Nanobody mutations against a DUF2203 domain protein

The target is a DUF2203 domain-containing protein from a Chloroflexota bacterium. The site combines a helical face, a short strand with its adjoining loop, and another loop near the C-terminus. All structures here are modelled, and every effect on binding is a computed judgment of the interface, not a measurement.

Target sequence: MDSFDRYFTEEEANALLEELLPDIELLISTRNRIVEIQPEFDSGLQKALGNGGSHATGELLILMGRIQRLVERIQRTGALVKNLEQGLLDFPAEREGRTVYLCWQYGEPTVAYWHDIDAGFAGRQPL

Starting nanobody, numbered sequentially along its chain: QVQLQESGGGLVQPGGSLRLSCAASGTIIFLRSMGWYRQAPGKERELVASIDIRGPPRYAESVEGRFTISRDNVKNTLYLQMNSLKPEDTAMYYCRDEGSDSWGQGTQVTVSS

Modelled complex:
């Protein structure tokens, strides 16, 4: 049995999405900055880098902290931030007697898809 | 293109410990939900542990208190610390990106006296 703090209808998820949009935009811009600096850490130059003192490492930690605080704020509403590289949010819902996720990707106009909890974005279907 | 490479499996005695690693490339694991799954012969894959971008890790009942999922965001590596291993933990262990349904090739854990 799955346990979530909140279960959403399509209408509730879309209404919440509108409220969250400013936080989502800041989250996406922060994600973009992390992606921009990530090659410095993934190029083999820094693959063994621990807690370094470099300027890039310091900025990464600040950006990660911002991501965590924004995700915490969003998730207190009951929405779930699943994948920031793809901009994926899920909203727990009931469908035909079982728990599913309503699924939204950044850039889509509304919450218009669903998938089973274990199916992920690739398995989503229109509402 | 996401690539996940597991390592750290092996043969261990009951009560022993192993630490599994999942090195990720083509993705930033900090920005996504990640999980460890296992599959014993003749059984379906089952969730062992998962970790979201923010929030407490989740564990299967059969491993809670014995296994710990963690990640090193700078090294872009996911870990599973496995303590107090039992024969029923014998399985192929897989790293999974929960969002995109990407899987590693797996690492074998065998617990035998």
């Amino acid at each position: 049995m799955d346990s979530f703090d909140r279960y959403f209808t399509e209408e509730e998820a879309n209404a919440l999405l509108e409220e969250l949009l400013p936080d989502i935009e800041l989250l996406i811009s922060t994600r973009n900055r992390i992606v921009e600096i990530q090659p410095e850490f993934d190029s083999g130059l820094q693959k063994a880098l621990g807690n370094g003192g470099s300027h890039a490492t310091g900025e990464l930690l600040i950006l990660m902290g911002r991501i965590q605080r924004l995700v915490e704020r969003i998730q207190r509403t009951g929405a779930l931030v699943k994948n920031l590289e793809q901009g994926l949010l899920d909203f727990p819902a009931e469908r035909e007697g079982r728990t599913v996720y309503l699924c939204w990707q950044y850039g889509e106009p509304t919450v218009a898809y669903w998938h089973d909890i274990d199916a992920g974005f690739a398995g989503r279907q229109p509402l | 293109q996401v690539q996940l490479q597991e390592s750290g499996g092996g043969l261990v005695q009951p009560g022993g410990s192993l630490r599994l690693s999942c090195a990720a490339s083509g993705t930033i694991i900090f920005l996504r939900s990640m999980g460890w799954y296992r599959q014993a012969p003749g059984k379906e894959r089952e969730l062992v542990a998962s970790i979201d971008i923010r929030g407490p890790p989740r564990y299967a009942e059969s491993v809670e208190g014995r296994f710990t999922i963690s990640r090193d965001n700078v090294k872009n590596t996911l870990y599973l610390q496995m303590n107090s291993l039992k024969p029923e933990d014998t399985a192929m262990y897989y790293c999974r990106d929960e969002g995109s349904d990407s899987w590693g090739q797996g690492t074998q854990v065998t617990v035998s006296s």

The starting design is the first baseline, and each mutant is compared with the baseline current at the time. Its CDR1 lies against target M64, I67 and Q68 and runs along target K82 to E85. CDR2 meets target V71, E72, Q75 and V81, while CDR3 hydrogen bonds to the backbone of target D118 and F121.

Binder mutation F30L, in CDR1, sends computed binding sharply down. F30 rests on target M64, I67 and Q68, and with leucine the model finds no reliable docking arrangement. Leucine is still hydrophobic, so the likely loss is the broad ring that covers this patch of helix.

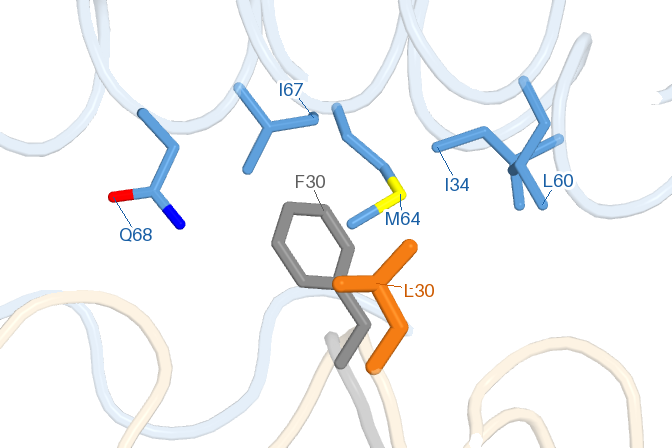
F30L beside target M64, I67 and Q68, with the old side chain gray, the new one orange and target residues blue. Each close-up shows one of several predicted models, with close polar atoms joined by dashes; the text follows the consensus of the predictions, so the two can differ.

R54Y, in CDR2, leaves computed binding about level. The arginine lies across target Q68, V71 and E72, with a salt bridge to E72 and a backbone hydrogen bond to Q75. Tyrosine keeps only V71 and E72, hydrogen bonding to the latter. Binder I53 gains a backbone hydrogen bond to target Q68, while CDR3 loses its bonds to target D118 and F121. These changes may offset one another, and the baseline stays.

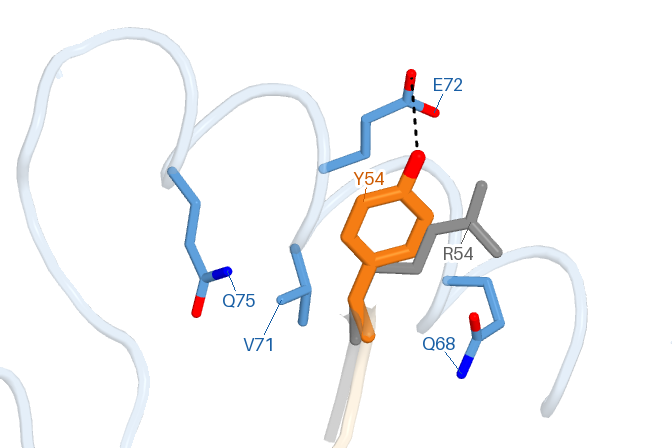
R54Y with target Q68, V71, E72 and Q75.

The predicted effect of L31K, in CDR1, is strongly negative. Binder L31 nestles against target I34, L84 and E85 and pairs its backbone with L84. The lysine mutant has no dependable pose to inspect, but a charge is probably unwelcome among these partly hydrophobic neighbors.

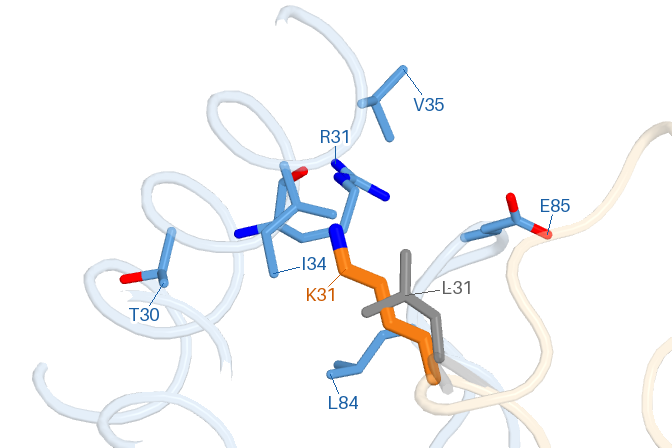
L31K laid onto the baseline's pose, near target R31, I34, L84 and E85.

With I28E, also in CDR1, computed binding falls steeply. The isoleucine touches target Q38, and its backbone hydrogen bonds to target E85. The model cannot place the mutant with confidence. One plausible cause is that glutamate brings negative charge close to target E85 and D42.

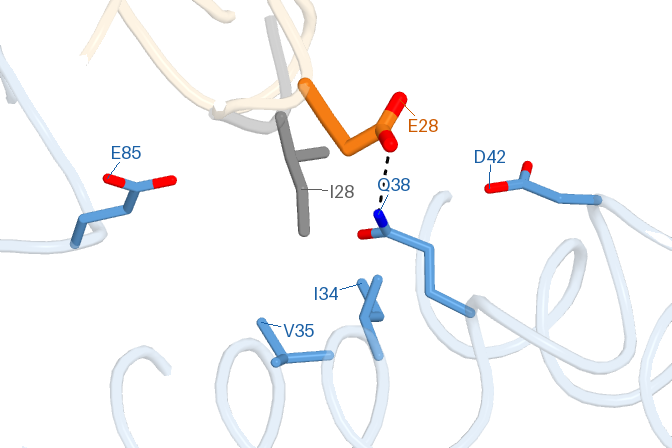
I28E near target Q38, D42 and E85.

R32I, in CDR1, raises computed binding. The arginine lies against target N83 and forms a salt bridge with E85, and isoleucine keeps only the N83 contact. Elsewhere, binder D97 gains a hydrogen bond to target N83 and binder I53 a backbone bond to target Q68, while binder L31 slips off target I34. The salt bridge is evidently dispensable, and a compact, beta-branched residue may seat the loop better along the target strand. R32I joins the baseline.

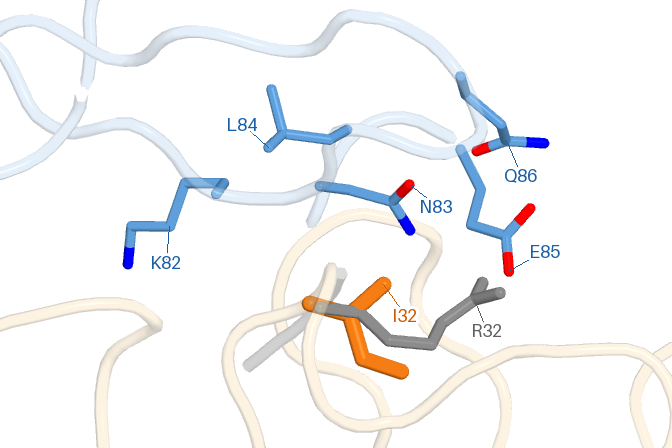
R32I beside target N83 and E85.

F30L, now on the baseline carrying I32, again has a large negative predicted effect. This time there is a pose to read: leucine reaches target M64 but lets go of I67 and Q68. That supports the idea that the position needs the ring's size as well as its hydrophobicity.

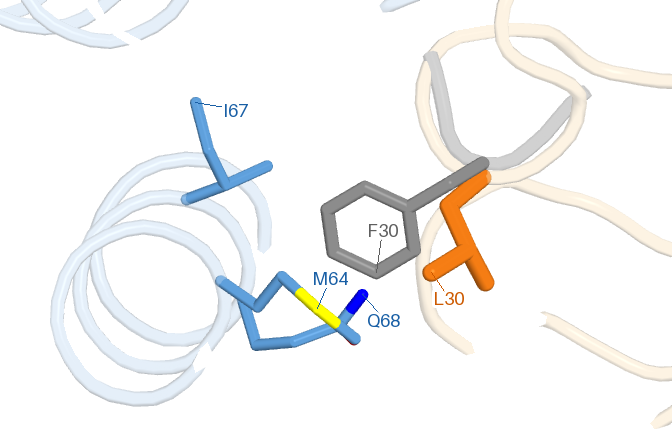
F30L against target M64, I67 and Q68.

D97E, in CDR3, has a neutral predicted effect. The longer acid makes a hydrogen bond to target N83 just as aspartate does. Binder I28 picks up target V35, but binder S33 loosens its hold on target V81 and K82, and binder I53 loses its bond to target Q68. Either acid seems able to serve N83, and D97 remains.

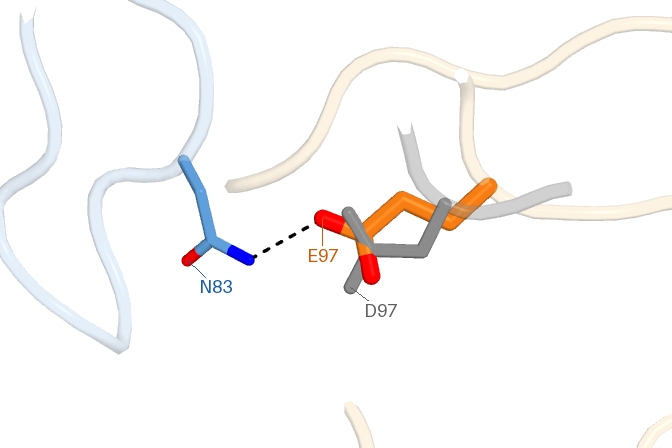
D97E with target N83.

Computed binding holds steady with S100D, in CDR3. Serine only grazes target N83, Q86 and L88, whereas aspartate settles against Q86 and hydrogen bonds to it. Meanwhile, the hydrogen bonds from binder S33 to target V81 and from binder R54 to target Q75 disappear. The new polar contact brings no net gain, so the mutation is not kept.

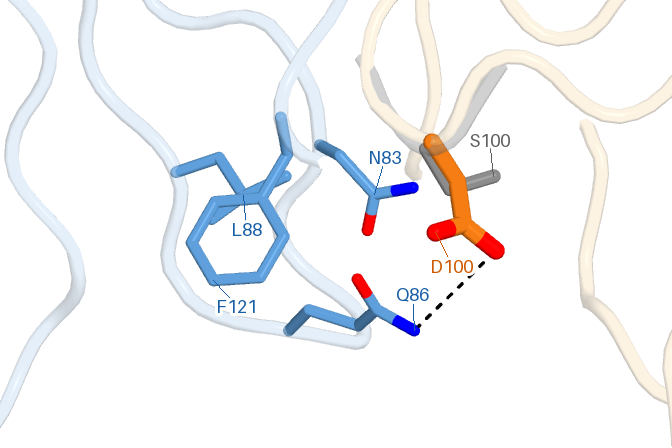
S100D near target N83, Q86 and L88.

I53H, in CDR2, drives computed binding far down. The isoleucine sits among target V71, V81 and L84, where helix meets strand, and its backbone bonds to target Q68. No convincing complex emerges with histidine. A flat, polar ring is probably a poor fit for a recess lined with aliphatic side chains.

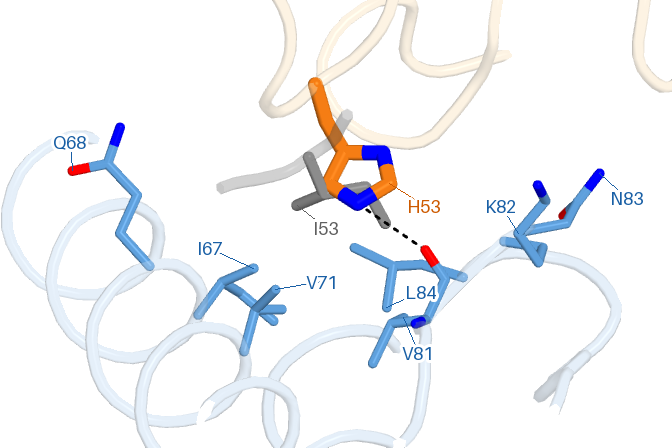
I53H among target Q68, V71, V81 and L84.

For I28P the predicted effect is negative. Proline touches target F41, giving up isoleucine's contact with Q38 and its backbone hydrogen bond to E85. Binder F30 also shifts from target I67 and Q68 toward L45. Proline has no amide hydrogen and restricts the backbone, which could explain both the missing bond and the displaced neighbor.

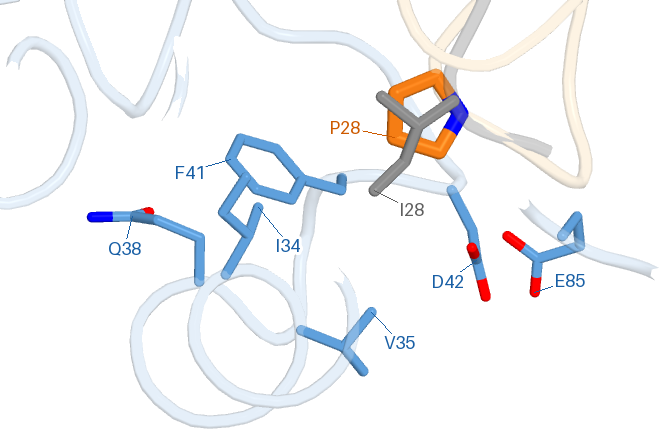
I28P near target Q38, F41 and E85.

Computed binding goes up with R54A. Alanine still touches target Q68, V71 and E72, though it gives up the salt bridge to E72 and the backbone bond to Q75. Binder S33 also loses its bond to target V81. No new contact explains the gain. Since tyrosine was neutral on the earlier baseline, a reasonable inference is that this position needs neither charge nor bulk, and that a small residue fits more easily against the helix. R54A is carried forward.

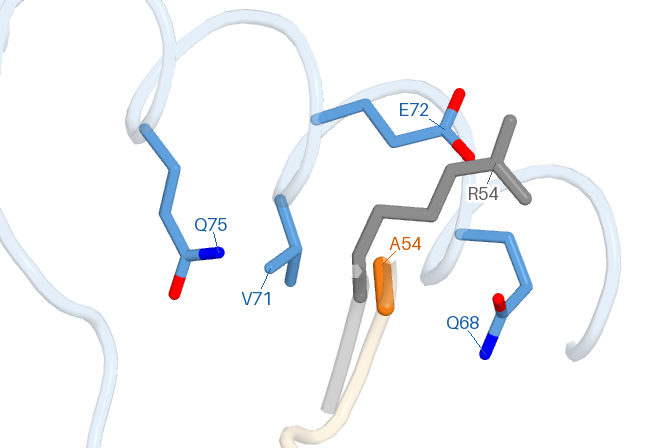
R54A against target Q68, V71, E72 and Q75.

S100G makes no appreciable difference to computed binding. Like serine, glycine merely brushes target N83, Q86 and L88. Together with the aspartate result, this suggests that the side chain here contributes little. The baseline keeps its serine.

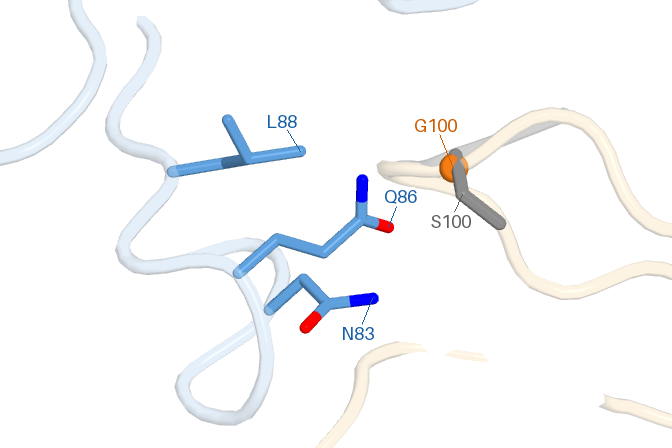
S100G near target N83, Q86 and L88.

E98M+S100G, both in CDR3, has a positive predicted effect. Neither glutamate nor methionine at binder position 98 makes a lasting target contact, and G100 only skims the surface, now including target G120 and F121. Binder D101 moves from target G120 to A122, touching it and hydrogen bonding to its backbone. Because S100G alone was neutral, the gain appears to need E98M, either by itself or together with the glycine, perhaps through a change in loop shape. Both mutations enter the baseline.

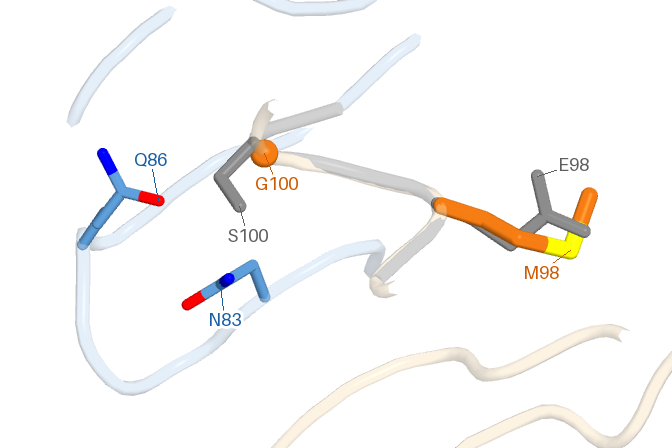
E98M+S100G with target N83 and Q86.

P56R, in CDR2, lifts computed binding. Neither residue is in steady contact with the target, so the effect looks indirect. Binder D52 gains a hydrogen bond to target Q75, framework Y37 meets target D118, and binder D101 comes to rest on target F121, while binder I53 loses its bond to target Q68. Removing proline may let CDR2 relax, or the positive charge may suit this acidic target. P56R is added to the baseline.

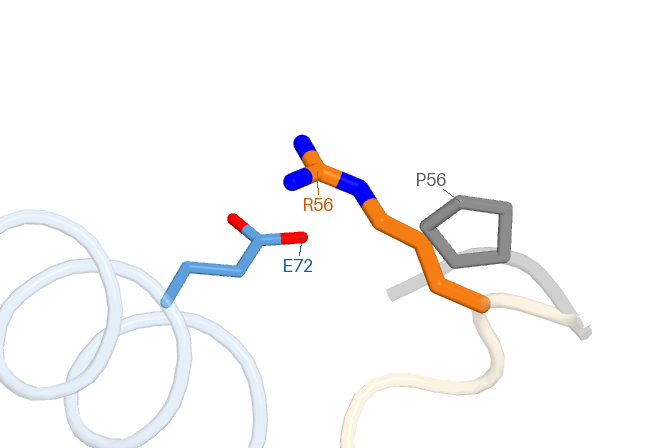
P56R with target E72.

Computed binding goes down with L31R. The new arginine keeps leucine's contacts with target R31, L84 and E85, including the backbone pairing with L84, and adds salt bridges to target D42 and E85. However, it places a positive charge close to the target's own R31, and binder T27 and I28 both lose their hydrogen bonds to target E85. Repulsion and a disturbed CDR1 probably outweigh the salt bridges. As the lysine mutant also suggests, this spot prefers an uncharged, hydrophobic residue.

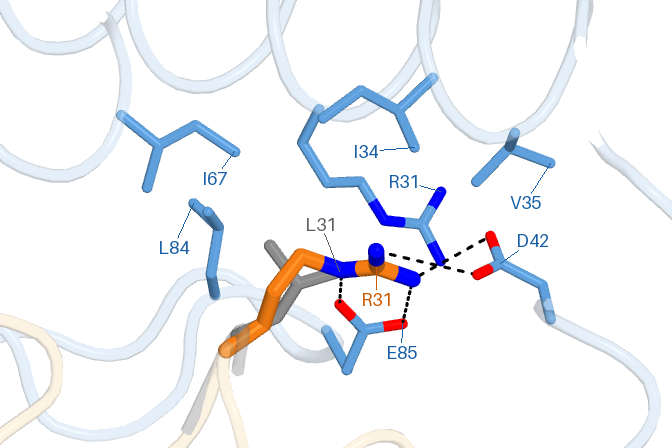
Binder L31R among target R31, D42, L84 and E85.

The predicted effect of S33N, in CDR1, is negative. Asparagine lies against target K82 and pairs with its backbone just as serine does, so the local contacts do not explain the drop. Farther away, binder D101 loses both its packing and its hydrogen bond with target F121. The larger side chain may nudge CDR3 out of position, and S33 stays.

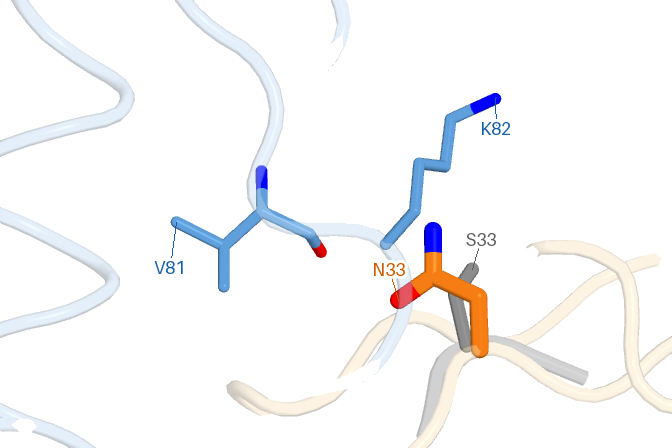
S33N beside target V81 and K82.

The best design overall is R32I+R54A+P56R+E98M+S100G. Its computed binding is far above that of the starting nanobody, and its interface is modelled with confidence.

Final nanobody: QVQLQESGGGLVQPGGSLRLSCAASGTIIFLISMGWYRQAPGKERELVASIDIAGRPRYAESVEGRFTISRDNVKNTLYLQMNSLKPEDTAMYYCRDMGGDSWGQGTQVTVSS

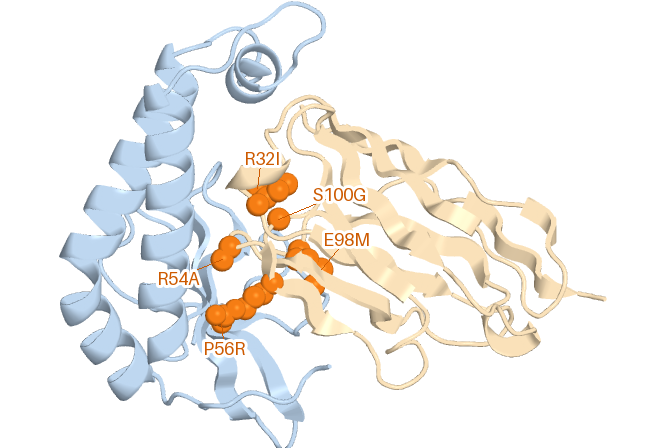
The whole final complex, with the target pale blue, the binder pale orange and side chains that differ from the start shown as orange spheres.

For this target, the predictions favor a hydrophobic center held in register by backbone hydrogen bonds. Binder F30 supplies a broad aromatic ring over target M64 and I67, L31 an uncharged side chain beside target L84, and I53 an aliphatic one among target V71, V81 and L84. Binder L31 and S33 pair their backbones with target L84 and K82, while T27 and I28 hold target E85. Compact residues are favored nearby: isoleucine at binder position 32, serine at 33 and alanine at 54.

Around that center, the favored design uses polar contacts, with binder D52 to target Q75, an acid at 97 to target N83, and Y37, R96, G99 and D101 to the target loop from D118 to A122. Binder position 100 is tolerant, and arginine at 56 and the M98 and G100 pair seem to help indirectly.

The predictions argue against shrinking binder F30 to leucine, putting a positive charge at 31, using glutamate or proline at 28, placing histidine at 53, or enlarging S33 to asparagine. They also give little reason to chase salt bridges here, since computed binding rises when those at binder positions 32 and 54 are removed and falls when new ones form at 31.